# Nanobody recognition of the ribonuclease P protein

The target is the protein component of ribonuclease P from Bacillota.

Target sequence: MKQYESLKKSGDFSLVYHQGQSKANRQLVMYIRENGLGKNRLGISVSKKIGNSVVRHRLTRVIREVYRLNKEELIQGLDIVVIARGGAKGKGYEDLKGSFFHLAGLHKIVKK

Starting nanobody, numbered sequentially along the chain: QVQLQESGGGLVQAGGSLRLSCAASGSISSFDNVGWYRQAPGKLRELVAAIPLDVMIIYADSVKGRFTISRDNAKNTVYLQMNSLKAEDTAVYYCNAGNHEGVDLIQYWGQGTQVTVSS

Predicted structure:
Amino acid sequence: MKQYESLKKSGDFSLVYHQGQSKANRQLVMYIRENGLGKNRLGISVSKKIGNSVVRHRLTRVIREVYRLNKEELIQGLDIVVIARGGAKGKGYEDLKGSFFHLAGLHKIVKK
Amino acid sequence: QVQLQESGGGLVQAGGSLRLSCAASGSISSFDNVGWYRQAPGKLRELVAAIPLDVMIIYADSVKGRFTISRDNAKNTVYLQMNSLKAEDTAVYYCNAGNHEGVDLIQYWGQGTQVTVSS
Repeated sequence: MKQYESLKKSGDFSLVYHQGQSKANRQLVMYIRENGLGKNRLGISVSKKIGNSVVRHRLTRVIREVYRLNKEELIQGLDIVVIARGGAKGKGYEDLKGSFFHLAGLHKIVKK
Repeated sequence: QVQLQESGGGLVQAGGSLRLSCAASGSISSFDNVGWYRQAPGKLRELVAAIPLDVMIIYADSVKGRFTISRDNAKNTVYLQMNSLKAEDTAVYYCNAGNHEGVDLIQYWGQGTQVTVSS
């Protein structure tokens, strides 16, 4: 069912958070950490402050789809955690893709 | 200027409890990230607990079920409730806070408070 590797273990998220690097914009925060696996893994979190479970699941699905459809544009070997902020509420695919790749560019993880 | 001040440390018997507090003052009235780290003599500073952007609470495996992190945004204060303390919890405990200023995360550290657990 999944067409990408997900970051599901809480210990892996902890490592990305406290050992990784972060960049932010109004919509998203992106943490990255080298993982030594030769492949990327993605974790997505959405604050309960943004909205109810329907709103949060929609944002998660959109961000997941942005990643799934564009992940080949990223260099490999990274654990990536994306956290949706208040500015993400109500945003669609194209806006969140722009936000995602803005942060990926700042992290210098987009393939040349 | 941002200042973080820890309090609540001290000497406690094994099995006992302590509550650490961290008050933030200065030019920033709220933080994206808050947490607690500790450093025992001769060891590297390690994460104890954190609340990144209010999306989840993270605990080190060694403290899960015994320690609870919380924050009171109205008081700009972070707490660490430490129960069932063990000798290996002896360390200097540091409050940590972070805020995204533009695209970058800027972190601040307190001076630390000593926790000593005796048998």

All structures here are modeled, and every statement about binding is a prediction drawn from them rather than a measurement.

## 1. P52L, V55L, G102W and V103Y

With P52L, V55L, G102W and V103Y together, predicted affinity falls sharply, and the starting design remains the parent. In the binder's CDR2, V55 rests against target S45, S47 and I83, whereas L55 finds no lasting partner. Binder L52 still meets target Y17, W102 only grazes target A24, and Y103 adds target H102 to its existing contacts. A poor fit for the longer side chain at 55 is plausible, but no edit is isolated.

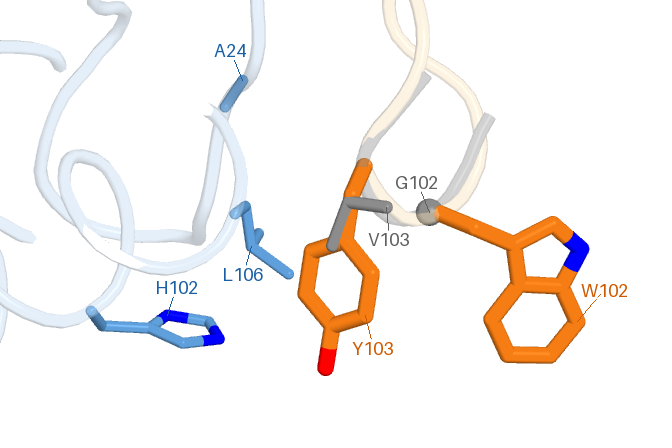
V103Y and G102W near target A24, H102 and L106, with old side chains gray, new ones orange and target residues blue. Only one of the repeated predictions is pictured each time, with dashes for its possible hydrogen bonds; some don't hold up in repeat predictions, and the text doesn't count them.

## 2. P52V

P52V raises predicted affinity, and this variant becomes the parent. The binder's proline lies against target Y17, while valine reaches both Y17 and Y31. Its compact, branched side chain may fit better against these aromatic rings.

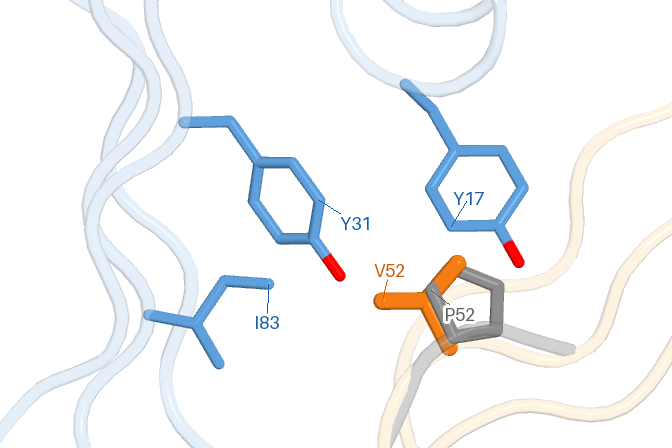
P52V with target Y17, Y31 and I83.

## 3. M56P

After M56P, predicted affinity falls, so methionine stays. It touches the hydrophobic target residues F13 and I83, while proline holds no stable contact. Binder N33 also stops packing against target Y17. Proline probably lacks the reach for this patch and may distort CDR2.

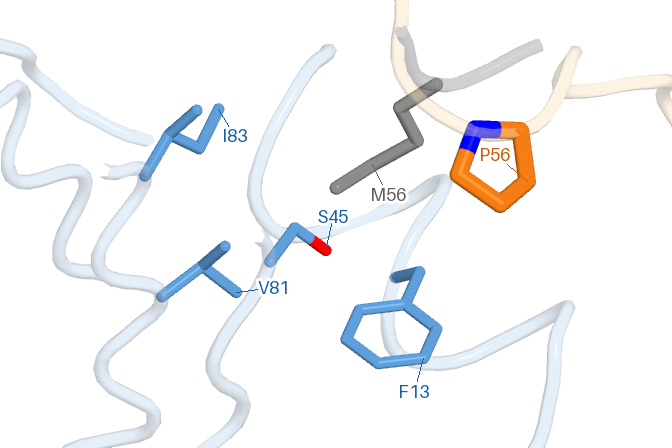
M56P with target F13, S45, V81 and I83.

## 4. L105H

The CDR3 edit L105H lowers predicted affinity and is dropped. Histidine forms a hydrogen bond to target S22 in place of leucine's packing, and binder N33 moves its hydrogen bond from target Y31 to Y17. The new polar contact may not repay the cost of displacing water.

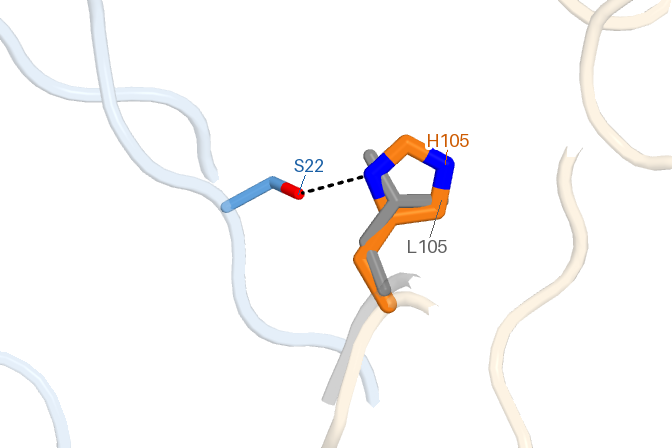
L105H beside target S22.

## 5. N96Q, G102R, D104A and L105E

Combining N96Q, G102R, D104A and L105E brings a fall in predicted affinity, and the parent stands. Binder positions 96 and 102 remain marginal to the interface. Alanine at 104 removes the salt bridge to target K23, and glutamate at 105 trades packing for a hydrogen bond at target S22. Binder L53 and H100 both lose target V29, and binder N33 again switches tyrosines. The cost cannot be assigned to any one edit.

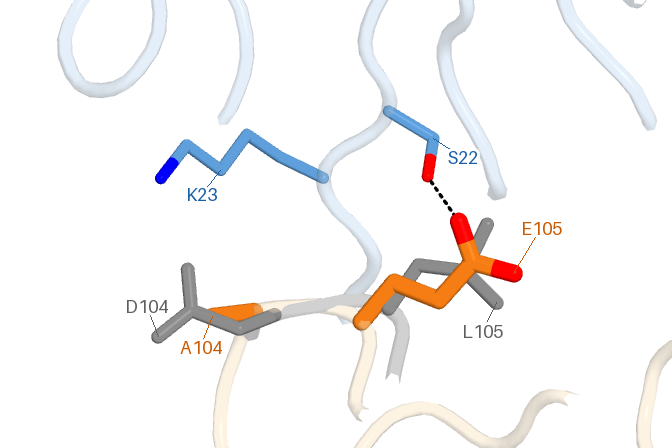
L105E and D104A beside target S22 and K23.

## 6. H100F

With H100F, predicted affinity rises, and the edit is carried forward. Histidine hydrogen-bonds to target S22 and lies against A24 and V29. Phenylalanine packs against all of these strand residues, although binder L105 loosens from S22. A nonpolar ring seems to suit this largely nonpolar patch well enough to do without the hydrogen bond.

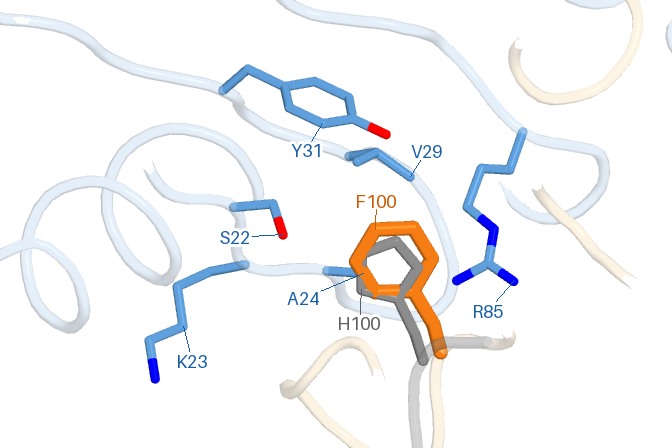
H100F with target S22, A24, V29 and their neighbors.

## 7. N33V, V52M, I58L and L105G

The variant bearing N33V, V52M, I58L and L105G shows a large fall in predicted affinity and is discarded. In the parent, binder N33, V52 and I58 all touch target Y17, and N33 hydrogen-bonds to target Y31, which a valine side chain cannot do. The edits may disrupt this cluster, but the variant cannot be placed reliably on the target, so its contacts are unknown.

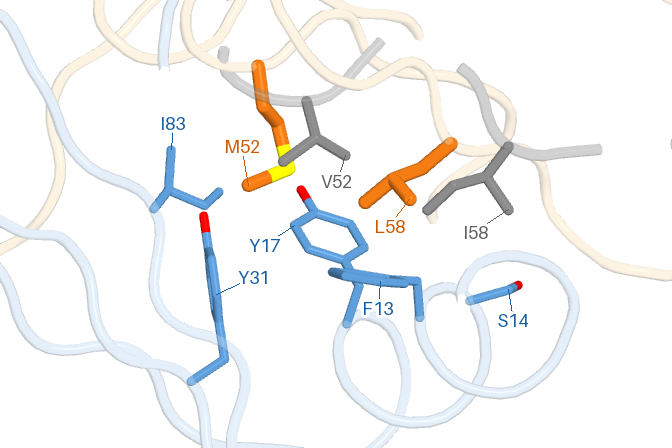
V52M and I58L with target F13, S14, Y17, Y31 and I83.

## 8. N33Y, M56V, I58W and F100M

N33Y, M56V, I58W and F100M send predicted affinity far below that of the parent, which is retained. They put bulky rings at positions facing target Y17, shorten the side chain on target F13, and remove the ring over target A24 and V29. Crowding and lost packing are both possible, but there is no dependable bound structure to distinguish them.

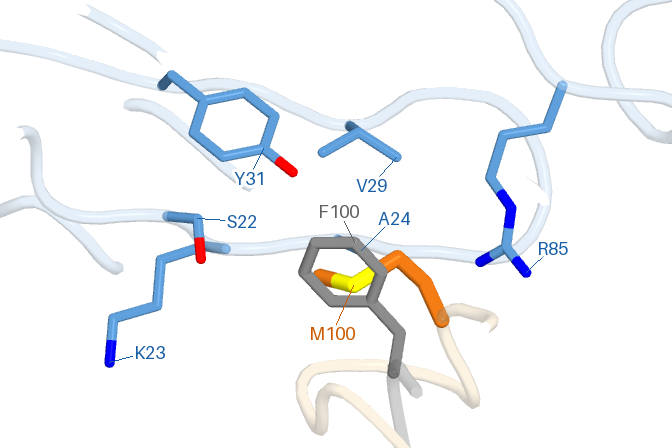
F100M with target S22, A24, V29 and surrounding residues.

## 9. V55A, I58L, G98A and I106V

When V55A, I58L, G98A and I106V are made together, predicted affinity rises, giving a new parent. Binder A55 gives up valine's packing but makes a backbone hydrogen bond to target S45. Nearby, binder L53 gains a backbone hydrogen bond to target S47, while binder D54 leaves S47 to bond backbone to backbone with target K48 and form a salt bridge with K49.

Binder L58 keeps target Y17 but loses F13 and S14, and positions 98 and 106 have no persistent contact before or after. The smaller residue at 55 may let CDR2 settle closer to the target, although that edit is not tested alone.

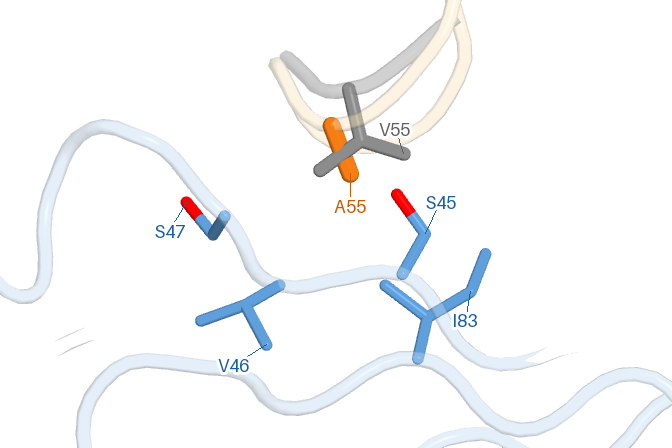
V55A with target S45, V46, S47 and I83.

## 10. A50W

A50W causes a steep fall in predicted affinity and is not kept. Tryptophan retains alanine's contact with target Y17 and adds H18, but binder N33 loses its packing against Y17, and binder A55 its hydrogen bond to target S45. The large ring probably pushes other parts of the interface out of position.

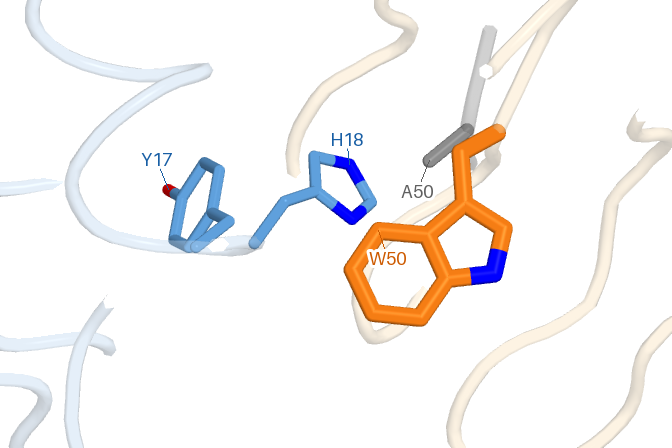
A50W beside target Y17 and H18.

## 11. L58K

With L58K, predicted affinity falls a long way, so leucine remains. Lysine leaves target Y17 for F13 and S14. The binder also loses the D54 backbone bond to target K48, and its framework residues L47 and K64 let go of target H18 and S10, respectively. A charged side chain appears to be a poor substitute for nonpolar cover on Y17.

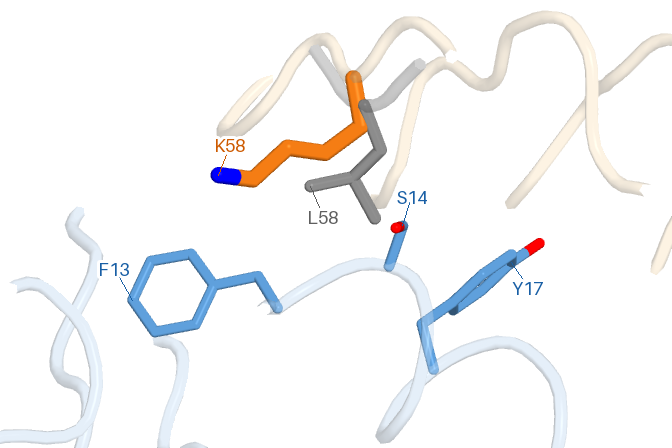
L58K with target F13, S14 and Y17.

## 12. D54G

D54G leaves predicted affinity about level, and the parent is kept. Glycine loses the packing and salt bridge with target K49 but preserves the backbone bond to K48, while binder M56 gains target I83. The salt bridge may contribute little, as is common when water competes for both charges.

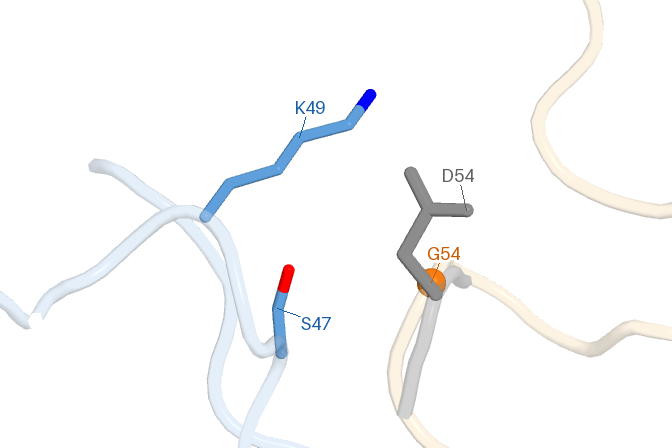
D54G near target S47 and K49.

## 13. A55G, M56F, L58F and L105S

Together, A55G, M56F, L58F and L105S greatly lower predicted affinity, and none is adopted. In the parent, the edited CDR2 positions engage target S45, F13 and Y17, whereas L105 only brushes target S22. A looser backbone and rigid rings might spoil the CDR2 fit, but the modeled placement is too uncertain to show a cause.

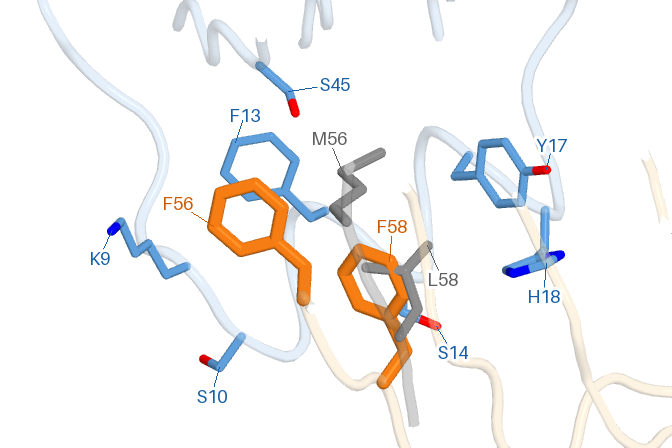
M56F and L58F with target F13, Y17, S45 and nearby residues.

## 14. N33G

The CDR1 edit N33G makes predicted affinity fall, and asparagine is retained. It packs against target Y17 and hydrogen-bonds to Y31, whereas glycine scarcely reaches Y17. New contacts from binder M56 and F100 to target I83 and K23 apparently do not compensate.

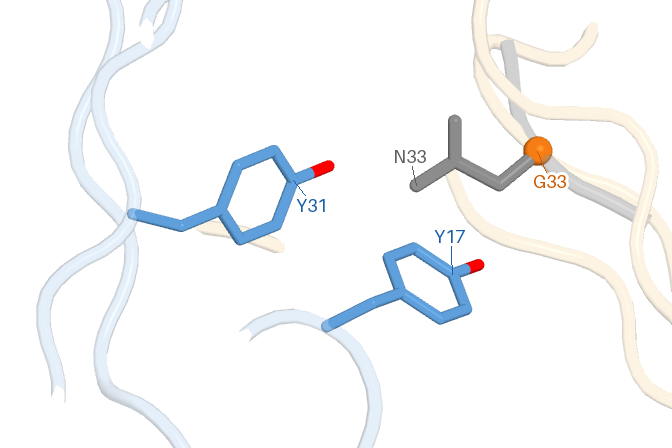
N33G beside target Y17 and Y31.

## 15. F100V

After F100V, predicted affinity is essentially unchanged, as is the parent. Valine keeps target A24, loses S22 and V29, and meets R85, whose salt bridge to binder D32 disappears. Binder V52 picks up target Y31. These changes may offset one another, and an aromatic ring at 100 seems dispensable.

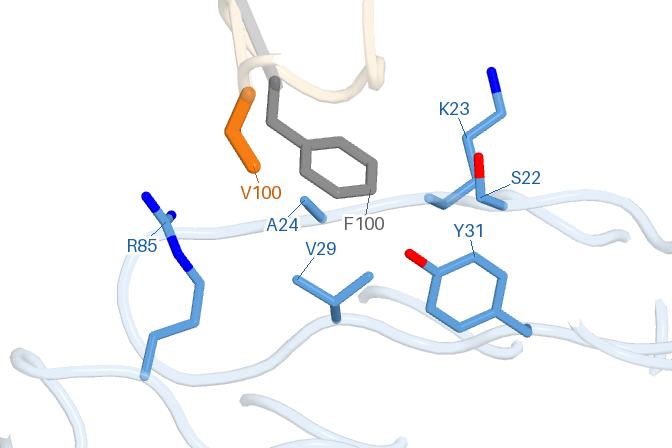
F100V with target residues including S22, A24, V29 and R85.

## 16. D104G

With D104G, predicted affinity holds roughly steady, and the edit is not carried forward. The salt bridge to target K23 is lost and glycine makes no lasting contact, while binder V52 again gains target Y31. This charge pair, too, seems to add little on balance.

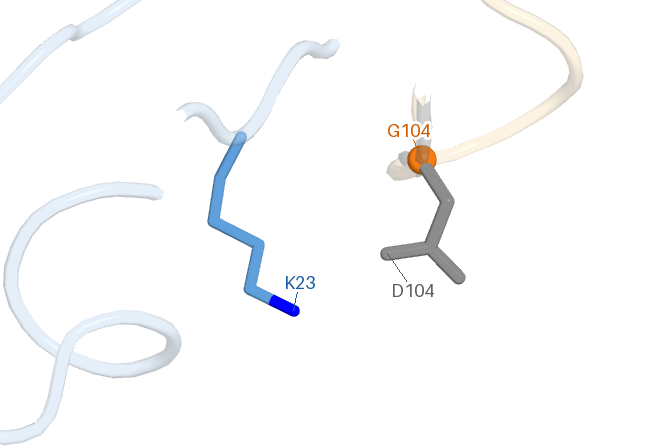
D104G beside target K23.

## What the target favors

The best design is variant 9, which carries P52V, V55A, I58L, G98A, H100F and I106V. Its predicted affinity is far above that of the start, and its interface is modeled with confidence.

Final sequence: QVQLQESGGGLVQAGGSLRLSCAASGSISSFDNVGWYRQAPGKLRELVAAIVLDAMILYADSVKGRFTISRDNAKNTVYLQMNSLKAEDTAVYYCNAANFEGVDLVQYWGQGTQVTVSS

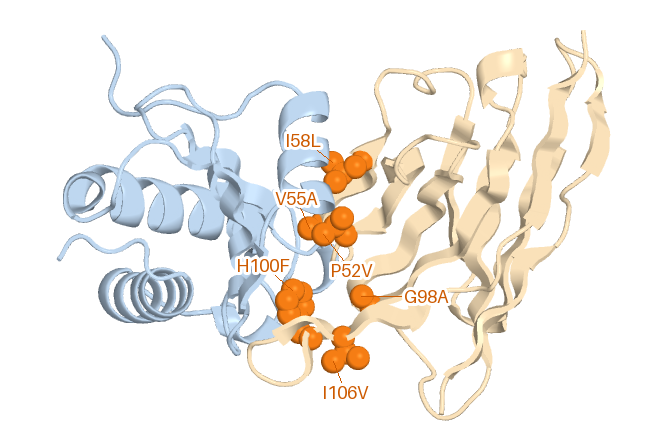
The final complex, with the target pale blue, the binder pale orange and side chains that differ from the start as orange spheres.

Around target Y17 and Y31, the predictions favor binder side chains of modest size: hydrogen-bonding N33, small A50, branched V52 and aliphatic L58. They favor flexible, hydrophobic M56 against target F13, and a nonpolar residue at 100, phenylalanine or valine, over target A24. The best model also has a small residue at 55, with the backbone of binder residues 53 to 55 bonded to target S45, S47 and K48.

The predictions disfavor tryptophan at 50, proline at 56, lysine at 58, glycine at 33 and histidine at 105. The salt bridges from binder D54 and D104 can each be removed with little predicted cost, suggesting that close fit matters more to this surface than pairing with its lysines.